Scientist: The target is PNPL.19 from Nocardiopsis, possibly a single domain of it, and the binder is a nanobody. Both are numbered sequentially along the chain, with no antibody numbering scheme.

Target sequence: MNSTVITSFGYRHPGGIPTNADLVVDLRHRLYNPPEDPKVRAAMVAATGLEEHVRAYVLATDGADEVISEILAAMDTLRAQKGRPLRVAIGCQGGRHRSVVIAAEVASATGATVVHRDVTLPVIR

Starting nanobody: DVQLVESGGGLVQAGGSLRVSCAASGRTFSIKAMGWFRQAPGKEREFVAAIYLKYNLIYYADSVKGRFTISRDSAKNTVYLQMNSLKPEDTAVYYCAARLDSGGFNTYNEDLYDYWGQGTQVTVSS

Computed backbone of the complex, before any changes:
Amino acid sequence: MNSTVITSFGYRHPGGIPTNADLVVDLRHRLYNPPEDPKVRAAMVAATGLEEHVRAYVLATDGADEVISEILAAMDTLRAQKGRPLRVAIGCQGGRHRSVVIAAEVASATGATVVHRDVTLPVIR
Amino acid sequence: DVQLVESGGGLVQAGGSLRVSCAASGRTFSIKAMGWFRQAPGKEREFVAAIYLKYNLIYYADSVKGRFTISRDSAKNTVYLQMNSLKPEDTAVYYCAARLDSGGFNTYNEDLYDYWGQGTQVTVSS
């Protein structure tokens, strides 16, 4: 059975990039789409990518489908090269929104296990 | 018409750290991936790490994952390799390479790289 593990994380957290990652996806400069309304933006910051409205917002961002497709293709290529399950790390700045949503989608598409390292940690500014 | 210049190599004790850099110049907008390869005396050149620049997808060889970090500064057209927890086995000439092909995601395959630097020596003493 597939034992690939996908870990979401935040670059601002002191743990850095998860160790033992075969593939690292850096989303810090992709899918950045803060809501224009300050009240909506504040509510989004307080929420996490585990919540459906955050998930829907991230997935509706221009380029989200392409990012997911690219990660899936890279995983297929690298798994073939390594001949074993992968350790994949997907990061955004805070590790609470974009990386959480994208990691969950990729895990769902591949049957991989997802781990959200930083999603419950306090917001780091 | 792309030039790559490595720097930052040197002698370091086992367990130490070193950062090597690769500055790209010329038609840098055409570069799709950049990678680090290394060659120890008497051995074949081997893949170390690569970054697919458009999507910021980063790959590591098993021998270096967890210890080495590849990163880039797009404003400077520079790619870095931060090497921590260095071992004598890491002793090699480290080559930077650039790939123009926008095809597949096999950035570990040296045959697909179009431009190469002259290399920088990294020596890890026990």
């Amino acid at each position: 059975m597939n034992s690939t593990v996908i870990t979401s994380f935040g670059y601002r957290h002191p743990g850095g990039i998860p160790t033992n990652a075969d593939l690292v996806v850096d989303l810090r400069h992709r899918l950045y789409n803060p809501p224009e309304d300050p009240k909506v933006r504040a509510a989004m910051v307080a929420a996490t990518g585990l919540e459906e409205h955050v998930r829907a917002y991230v997935l509706a961002t221009d380029g989200a489908d392409e990012v997911i497709s690219e990660i899936l293709a890279a995983m297929d290529t690298l798994r073939a090269q390594k001949g074993r399950p992968l350790r994949v790390a997907i990061g955004c700045q805070g590790g609470r929104h974009r990386s959480v949503v994208i990691a969950a989608e990729v895990a769902s598409a591949t049957g991989a296990t997802v781990v959200h390292r930083d999603v419950t940690l306090p917001v780091i500014r | 018409d792309v030039q790559l210049v490595e720097s930052g190599g040197g002698l370091v004790q086992a367990g130490g750290s070193l950062r090597v850099s690769c500055a790209a110049s010329g038609r840098t907008f055409s570069i799709k991936a950049m990678g680090w390869f290394r060659q120890a005396p008497g051995k074949e050149r081997e893949f170390v790490a690569a970054i697919y620049l458009k999507y910021n997808l980063i790959y590591y060889a098993d021998s270096v994952k967890g210890r080495f970090t590849i990163s880039r500064d797009s404003a400077k057209n520079t790619v870095y390799l931060q090497m921590n927890s260095l071992k004598p086995e890491d002793t090699a000439v480290y080559y930077c390479a650039a790939r123009l092909d926008s095809g597949g995601f096999n950035t570990y395959n040296e045959d697909l790289y179009d431009y190469w630097g002259q290399g920088t020596q990294v020596t890890v003493s026990s």

Where does it sit?

Colleague: Against a strand, L23 to D26, and a helical face running from E70 to K82. All structures and outcomes here are computed predictions, with no experimental check behind them.

The nanobody's N56, I58 and Y60 make backbone hydrogen bonds with the target's D26, V24 and D22, like an added strand in a sheet. Its F105 and Y108 lie against the helix, while its D62 forms salt bridges with the target's K82 and R84, and its K65 with D22. Each round compares a binder mutation with the reference, the best design so far.

Scientist: I'm tempted to drop F105->D, in CDR3. Would that mean missing a better binder?

Colleague: No, drop it; predicted binding declines. The phenylalanine covers the target's E70, A73, A74 and T77, whereas aspartate only grazes T77 and Q81. The binder's Y108 also loses contact with Q81. A short, charged side chain probably makes a poor cover for this largely nonpolar patch.

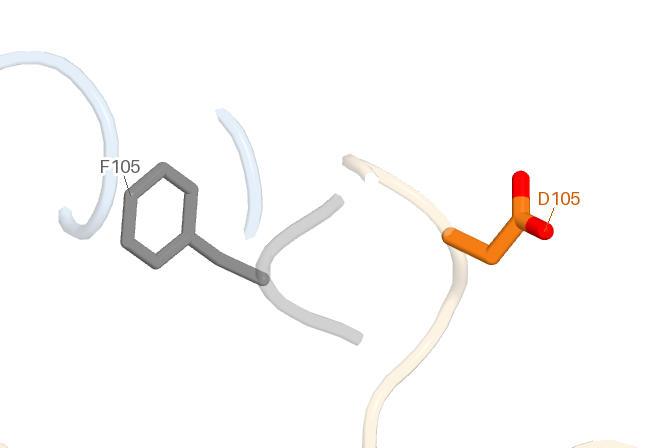
F105->D with the old binder laid onto the new pose, old side chain gray and new one orange; target residues, blue in these close-ups, are too distant to appear here. Each close-up shows one of several predicted models, with close polar atoms joined by dashes; the text goes by what most predictions agree on, which may be fewer bonds.

Scientist: If we introduced F105->I, should we expect the binder to improve?

Colleague: No, expect a large decline. Isoleucine still meets the target's A73, A74 and T77, but not E70. Being hydrophobic seems insufficient, and a flat ring may fit the helix better. The contacts don't explain why it fares worse than aspartate.

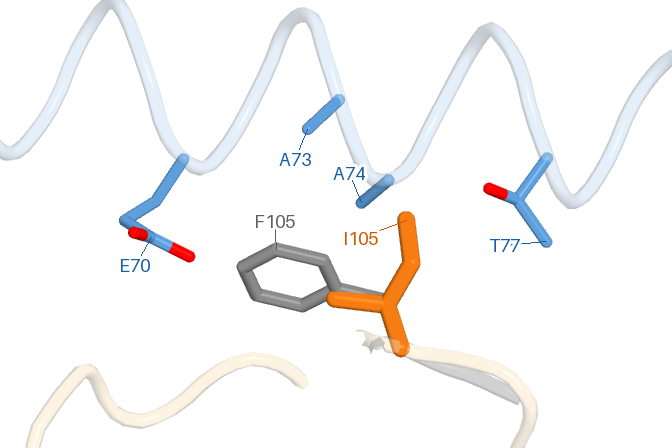
F105->I with the target's E70, A73, A74 and T77.

Scientist: Does Y59->R, in CDR2, outperform the reference?

Colleague: No, it's predicted to underperform badly. The tyrosine rests against L23 on the target's strand, and with arginine the binder has no reliable placement. Plausibly, a flexible, charged chain cannot replace a ring beside that leucine.

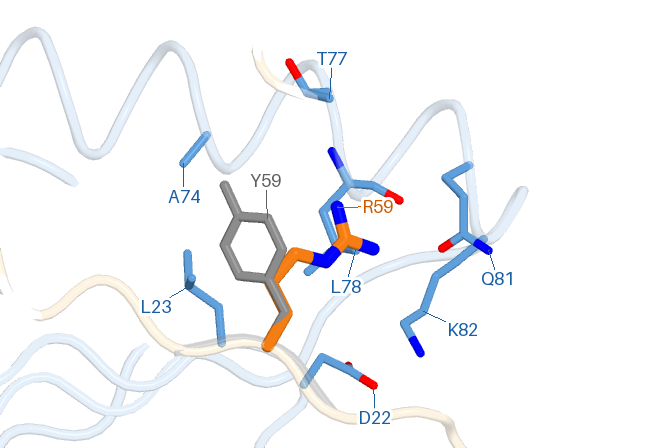
Y59->R laid onto the earlier design's pose, with target residues including L23, A74, L78 and K82.

Scientist: Would leaving out I58->M, also in CDR2, cost us a better binder?

Colleague: Yes, keep it; it's predicted to bind better and becomes the reference. Both residues hydrogen-bond through their backbone to the target's V24 and nestle against it. Unbranched, flexible methionine may settle there more comfortably, though the unchanged contacts don't establish a reason.

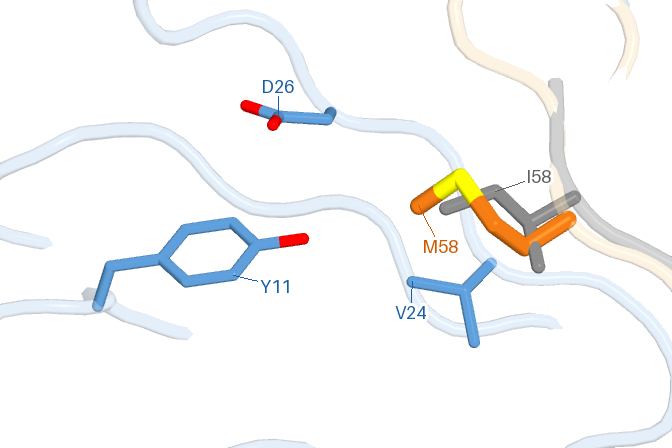
I58->M with the target's Y11, V24 and D26.

Scientist: With M58 in place, should we expect F105->Y to help?

Colleague: No, expect no meaningful change, so F105 stays. In this reference, phenylalanine touches the target's E70, A73 and A74, and tyrosine extends that to T77. Its tolerance, set against isoleucine and aspartate, suggests that the aromatic ring is what counts.

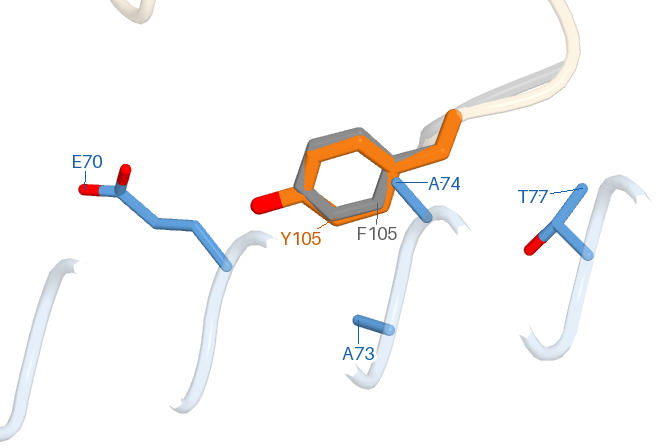
F105->Y with the target's E70, A73, A74 and T77.

Scientist: Does Y55->L, in CDR2, beat the reference?

Colleague: No, they're predicted to perform alike, and Y55 stays. Leucine leans on the target's E70 as tyrosine does and adds a backbone hydrogen bond to R30, while the binder's F105 loses E70. Position 55 apparently needs no ring. Nor does F105's contact with E70 look essential, so its loss hardly explains the isoleucine result.

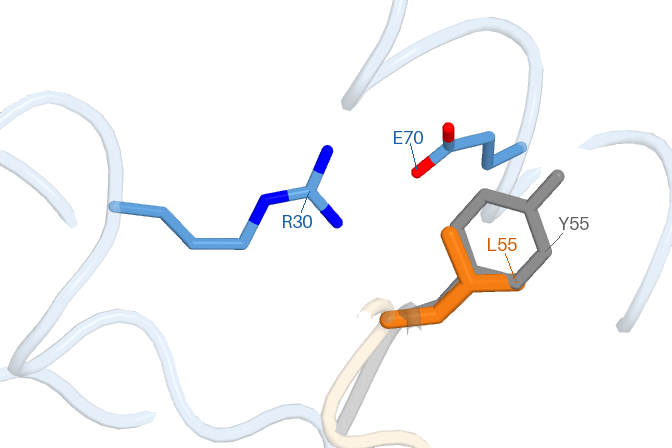
Y55->L with the target's R30 and E70.

Scientist: I'm inclined to skip L57->R, in CDR2. Would we miss an improvement?

Colleague: No, skip it; predicted binding falls sharply. Leucine sits against the target's V25, in the middle of the paired strands, and the arginine variant finds no dependable pose. Burying a charge against valine would be costly, which is the likely problem.

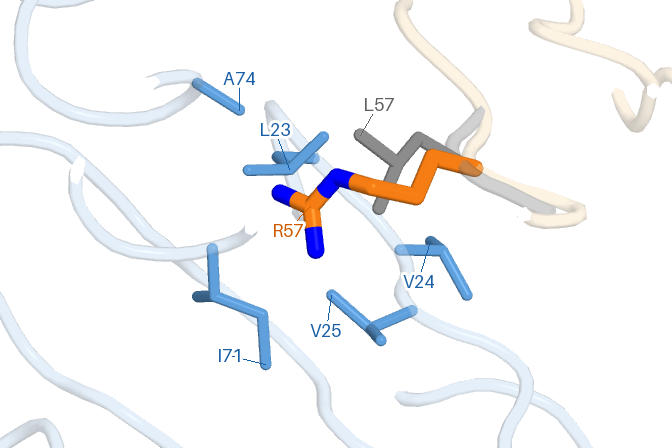
L57->R laid onto the earlier design's pose, with the target's L23, V24, V25, I71 and A74.

Scientist: If we introduced Y59->R on the M58 background, should we expect a gain?

Colleague: No, expect a large decline again. Here the tyrosine contacts the target's L23, A74 and L78, spanning strand and helix, while arginine leaves the pose uncertain. The same result on both backgrounds suggests that this nonpolar groove disfavors the charge, misses the ring, or both.

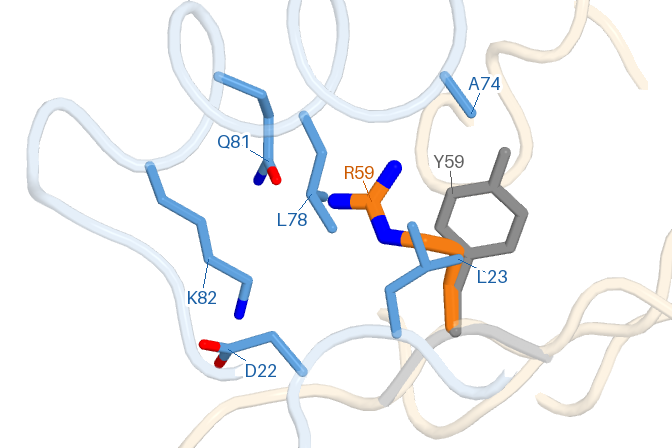
Y59->R laid onto the earlier design's pose, with target residues including L23, A74, L78 and Q81.

Scientist: Does N56->G, in CDR2, outperform the reference?

Colleague: No, the predictions are about level, so N56 stays. Glycine retains the backbone hydrogen bond to the target's D26, although the binder's Y59 loses L23. Removing the side chain costs little, which suggests this position works mainly through its backbone.

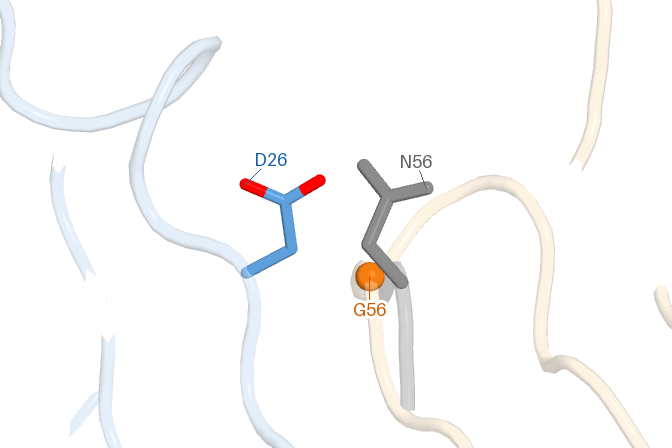
N56->G with the target's D26.

Scientist: Would dropping M58->P mean missing a better binder?

Colleague: No, drop it; it's predicted to bind far worse. Methionine supplies both backbone pairing and side-chain contact with the target's V24, and proline yields no trustworthy pose. Proline has no amide hydrogen to donate and constrains the backbone, so it probably disrupts the pairing that isoleucine and methionine both allow.

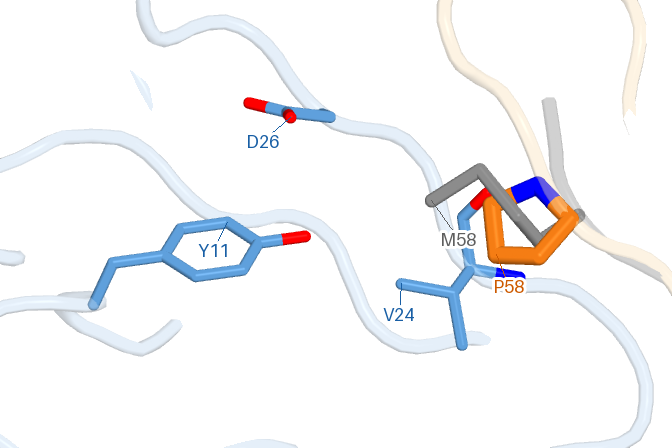
M58->P laid onto the earlier design's pose, with the target's Y11, V24 and D26.

Scientist: Should we expect Y55->D to improve the binder?

Colleague: No, expect a decline. Where tyrosine lies against the target's E70, aspartate puts a negative charge near that glutamate. The binder's F105 loses E70 too, but that also happens with the tolerated leucine, making repulsion the likelier cause.

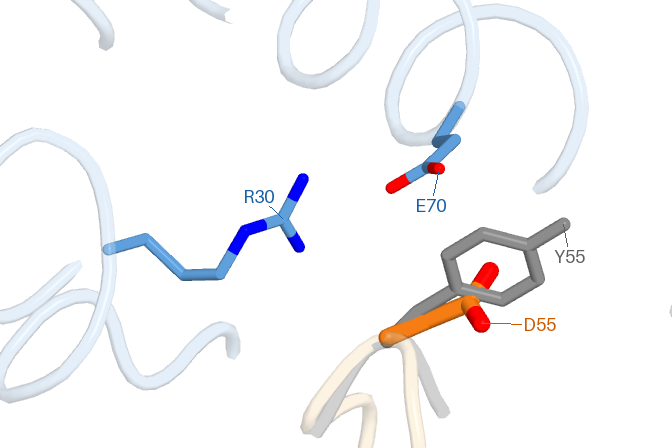
Y55->D with the target's R30 and E70.

Scientist: Does Y55->K outperform the reference?

Colleague: No, they perform alike in the predictions, and we keep Y55. Lysine preserves the contact with the target's E70 and adds a salt bridge. Such bridges often give little net benefit, because both charges must shed some water to form them.

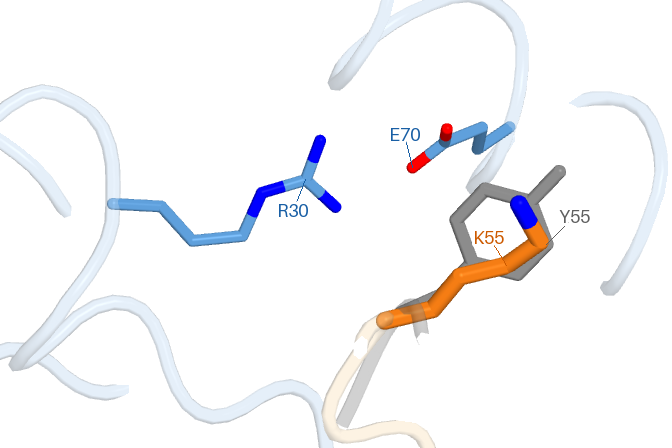
Y55->K with the target's R30 and E70.

Scientist: I'm tempted to set aside Y108->R, in CDR3. Would we lose a better binder?

Colleague: No, set it aside; predicted binding drops steeply. The tyrosine lies against the target's L78 and Q81, and with arginine no convincing pose emerges. The ring probably shields that leucine, and a positive charge may also be unwelcome near the target's K82.

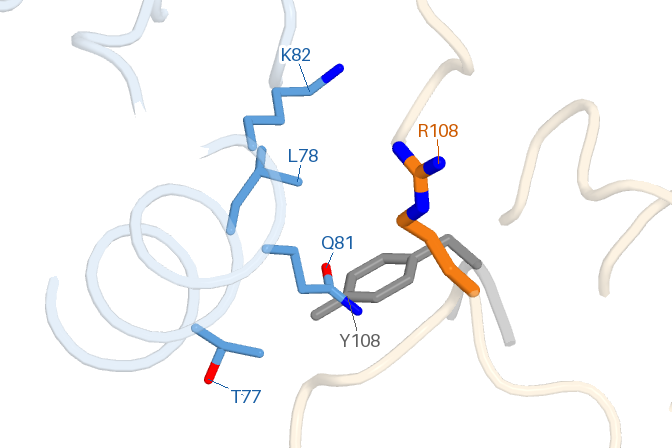
Y108->R with the target's T77, L78, Q81 and K82.

Scientist: If we introduced K54->R, in CDR2, should we expect improvement?

Colleague: Yes, improvement is expected, and this becomes the reference. Lysine has no consistent target contact, and arginine only brushes the target's R30, hardly an obvious attraction. Meanwhile, the binder's Y59 leaves L23, gains a hydrogen bond to Q81 and meets K82. The benefit may therefore be indirect, through a shift in how CDR2 sits.

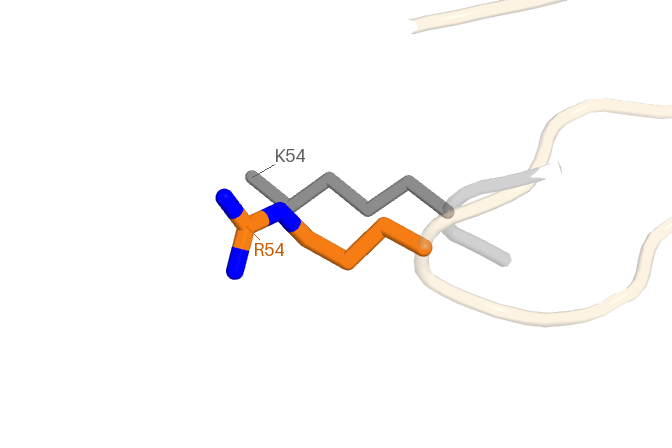
K54->R, with no target residue near enough to be drawn.

Scientist: Does D111->N, in CDR3, outperform the reference carrying R54 and M58?

Colleague: No, it's predicted to do far worse. Neither side chain keeps a contact with the target, yet the binder's Y59 gives up Q81 and K82 for L23 and A74. The aspartate's charge might help organize CDR3, but the contacts don't explain so large a loss.

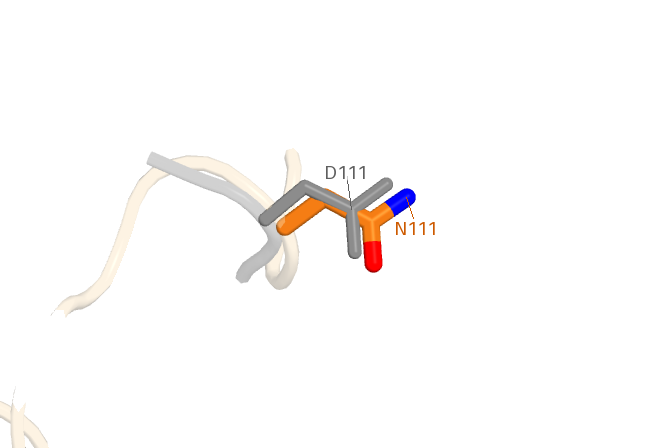
D111->N, with no target residue near enough to be drawn.

Scientist: Would omitting S102->Y, also in CDR3, mean missing a better binder?

Colleague: No, omit it; predicted binding is much weaker. Neither serine nor tyrosine reliably touches the target. The binder's G104 gains a backbone hydrogen bond to T77, but F105 loses that residue, and Y59 again trades Q81 and K82 for L23. The added bulk may reshape the loop and unsettle its neighbors.

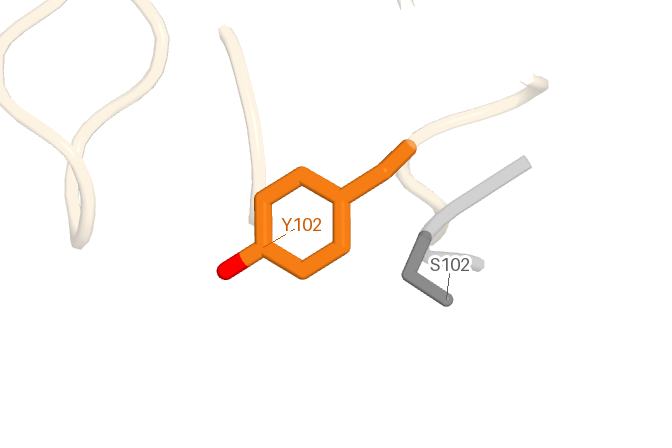
S102->Y, with no target residue near enough to be drawn.

Scientist: Which design comes out best overall?

Colleague: The one carrying I58->M and K54->R. It's predicted to bind far better than the start, with a confidently modelled interface.

Final nanobody: DVQLVESGGGLVQAGGSLRVSCAASGRTFSIKAMGWFRQAPGKEREFVAAIYLRYNLMYYADSVKGRFTISRDSAKNTVYLQMNSLKPEDTAVYYCAARLDSGGFNTYNEDLYDYWGQGTQVTVSS

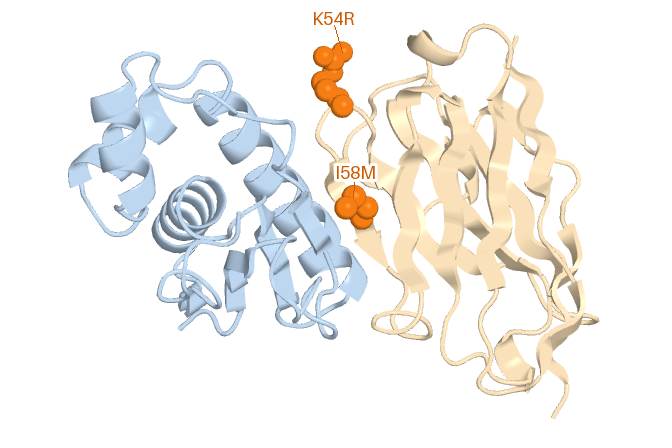
The whole final complex, target pale blue and binder pale orange, with the changed side chains R54 and M58 as orange spheres.

Scientist: So what does this target want from a binder?

Colleague: The predictions favor backbone pairing from binder positions 56, 58 and 60 to the target's D26, V24 and D22, with leucine at 57 against V25 and methionine at 58 against V24. Along the helix they favor aromatic rings: tyrosine at 59 and 108 near L78 and Q81, and phenylalanine or tyrosine at 105 over A73 and A74.

Position 55 accepts tyrosine, leucine or lysine, and 56 tolerates glycine. Arginine is preferred to lysine at 54, perhaps indirectly. The binder's D62 and K65 keep their salt bridges, though no round probes their importance.

The predictions argue against arginine at 57, 59 or 108, proline at 58, aspartate at 55 or 105, and isoleucine at 105. They also favor keeping the binder's S102 and D111, which seem to matter without steadily touching the target.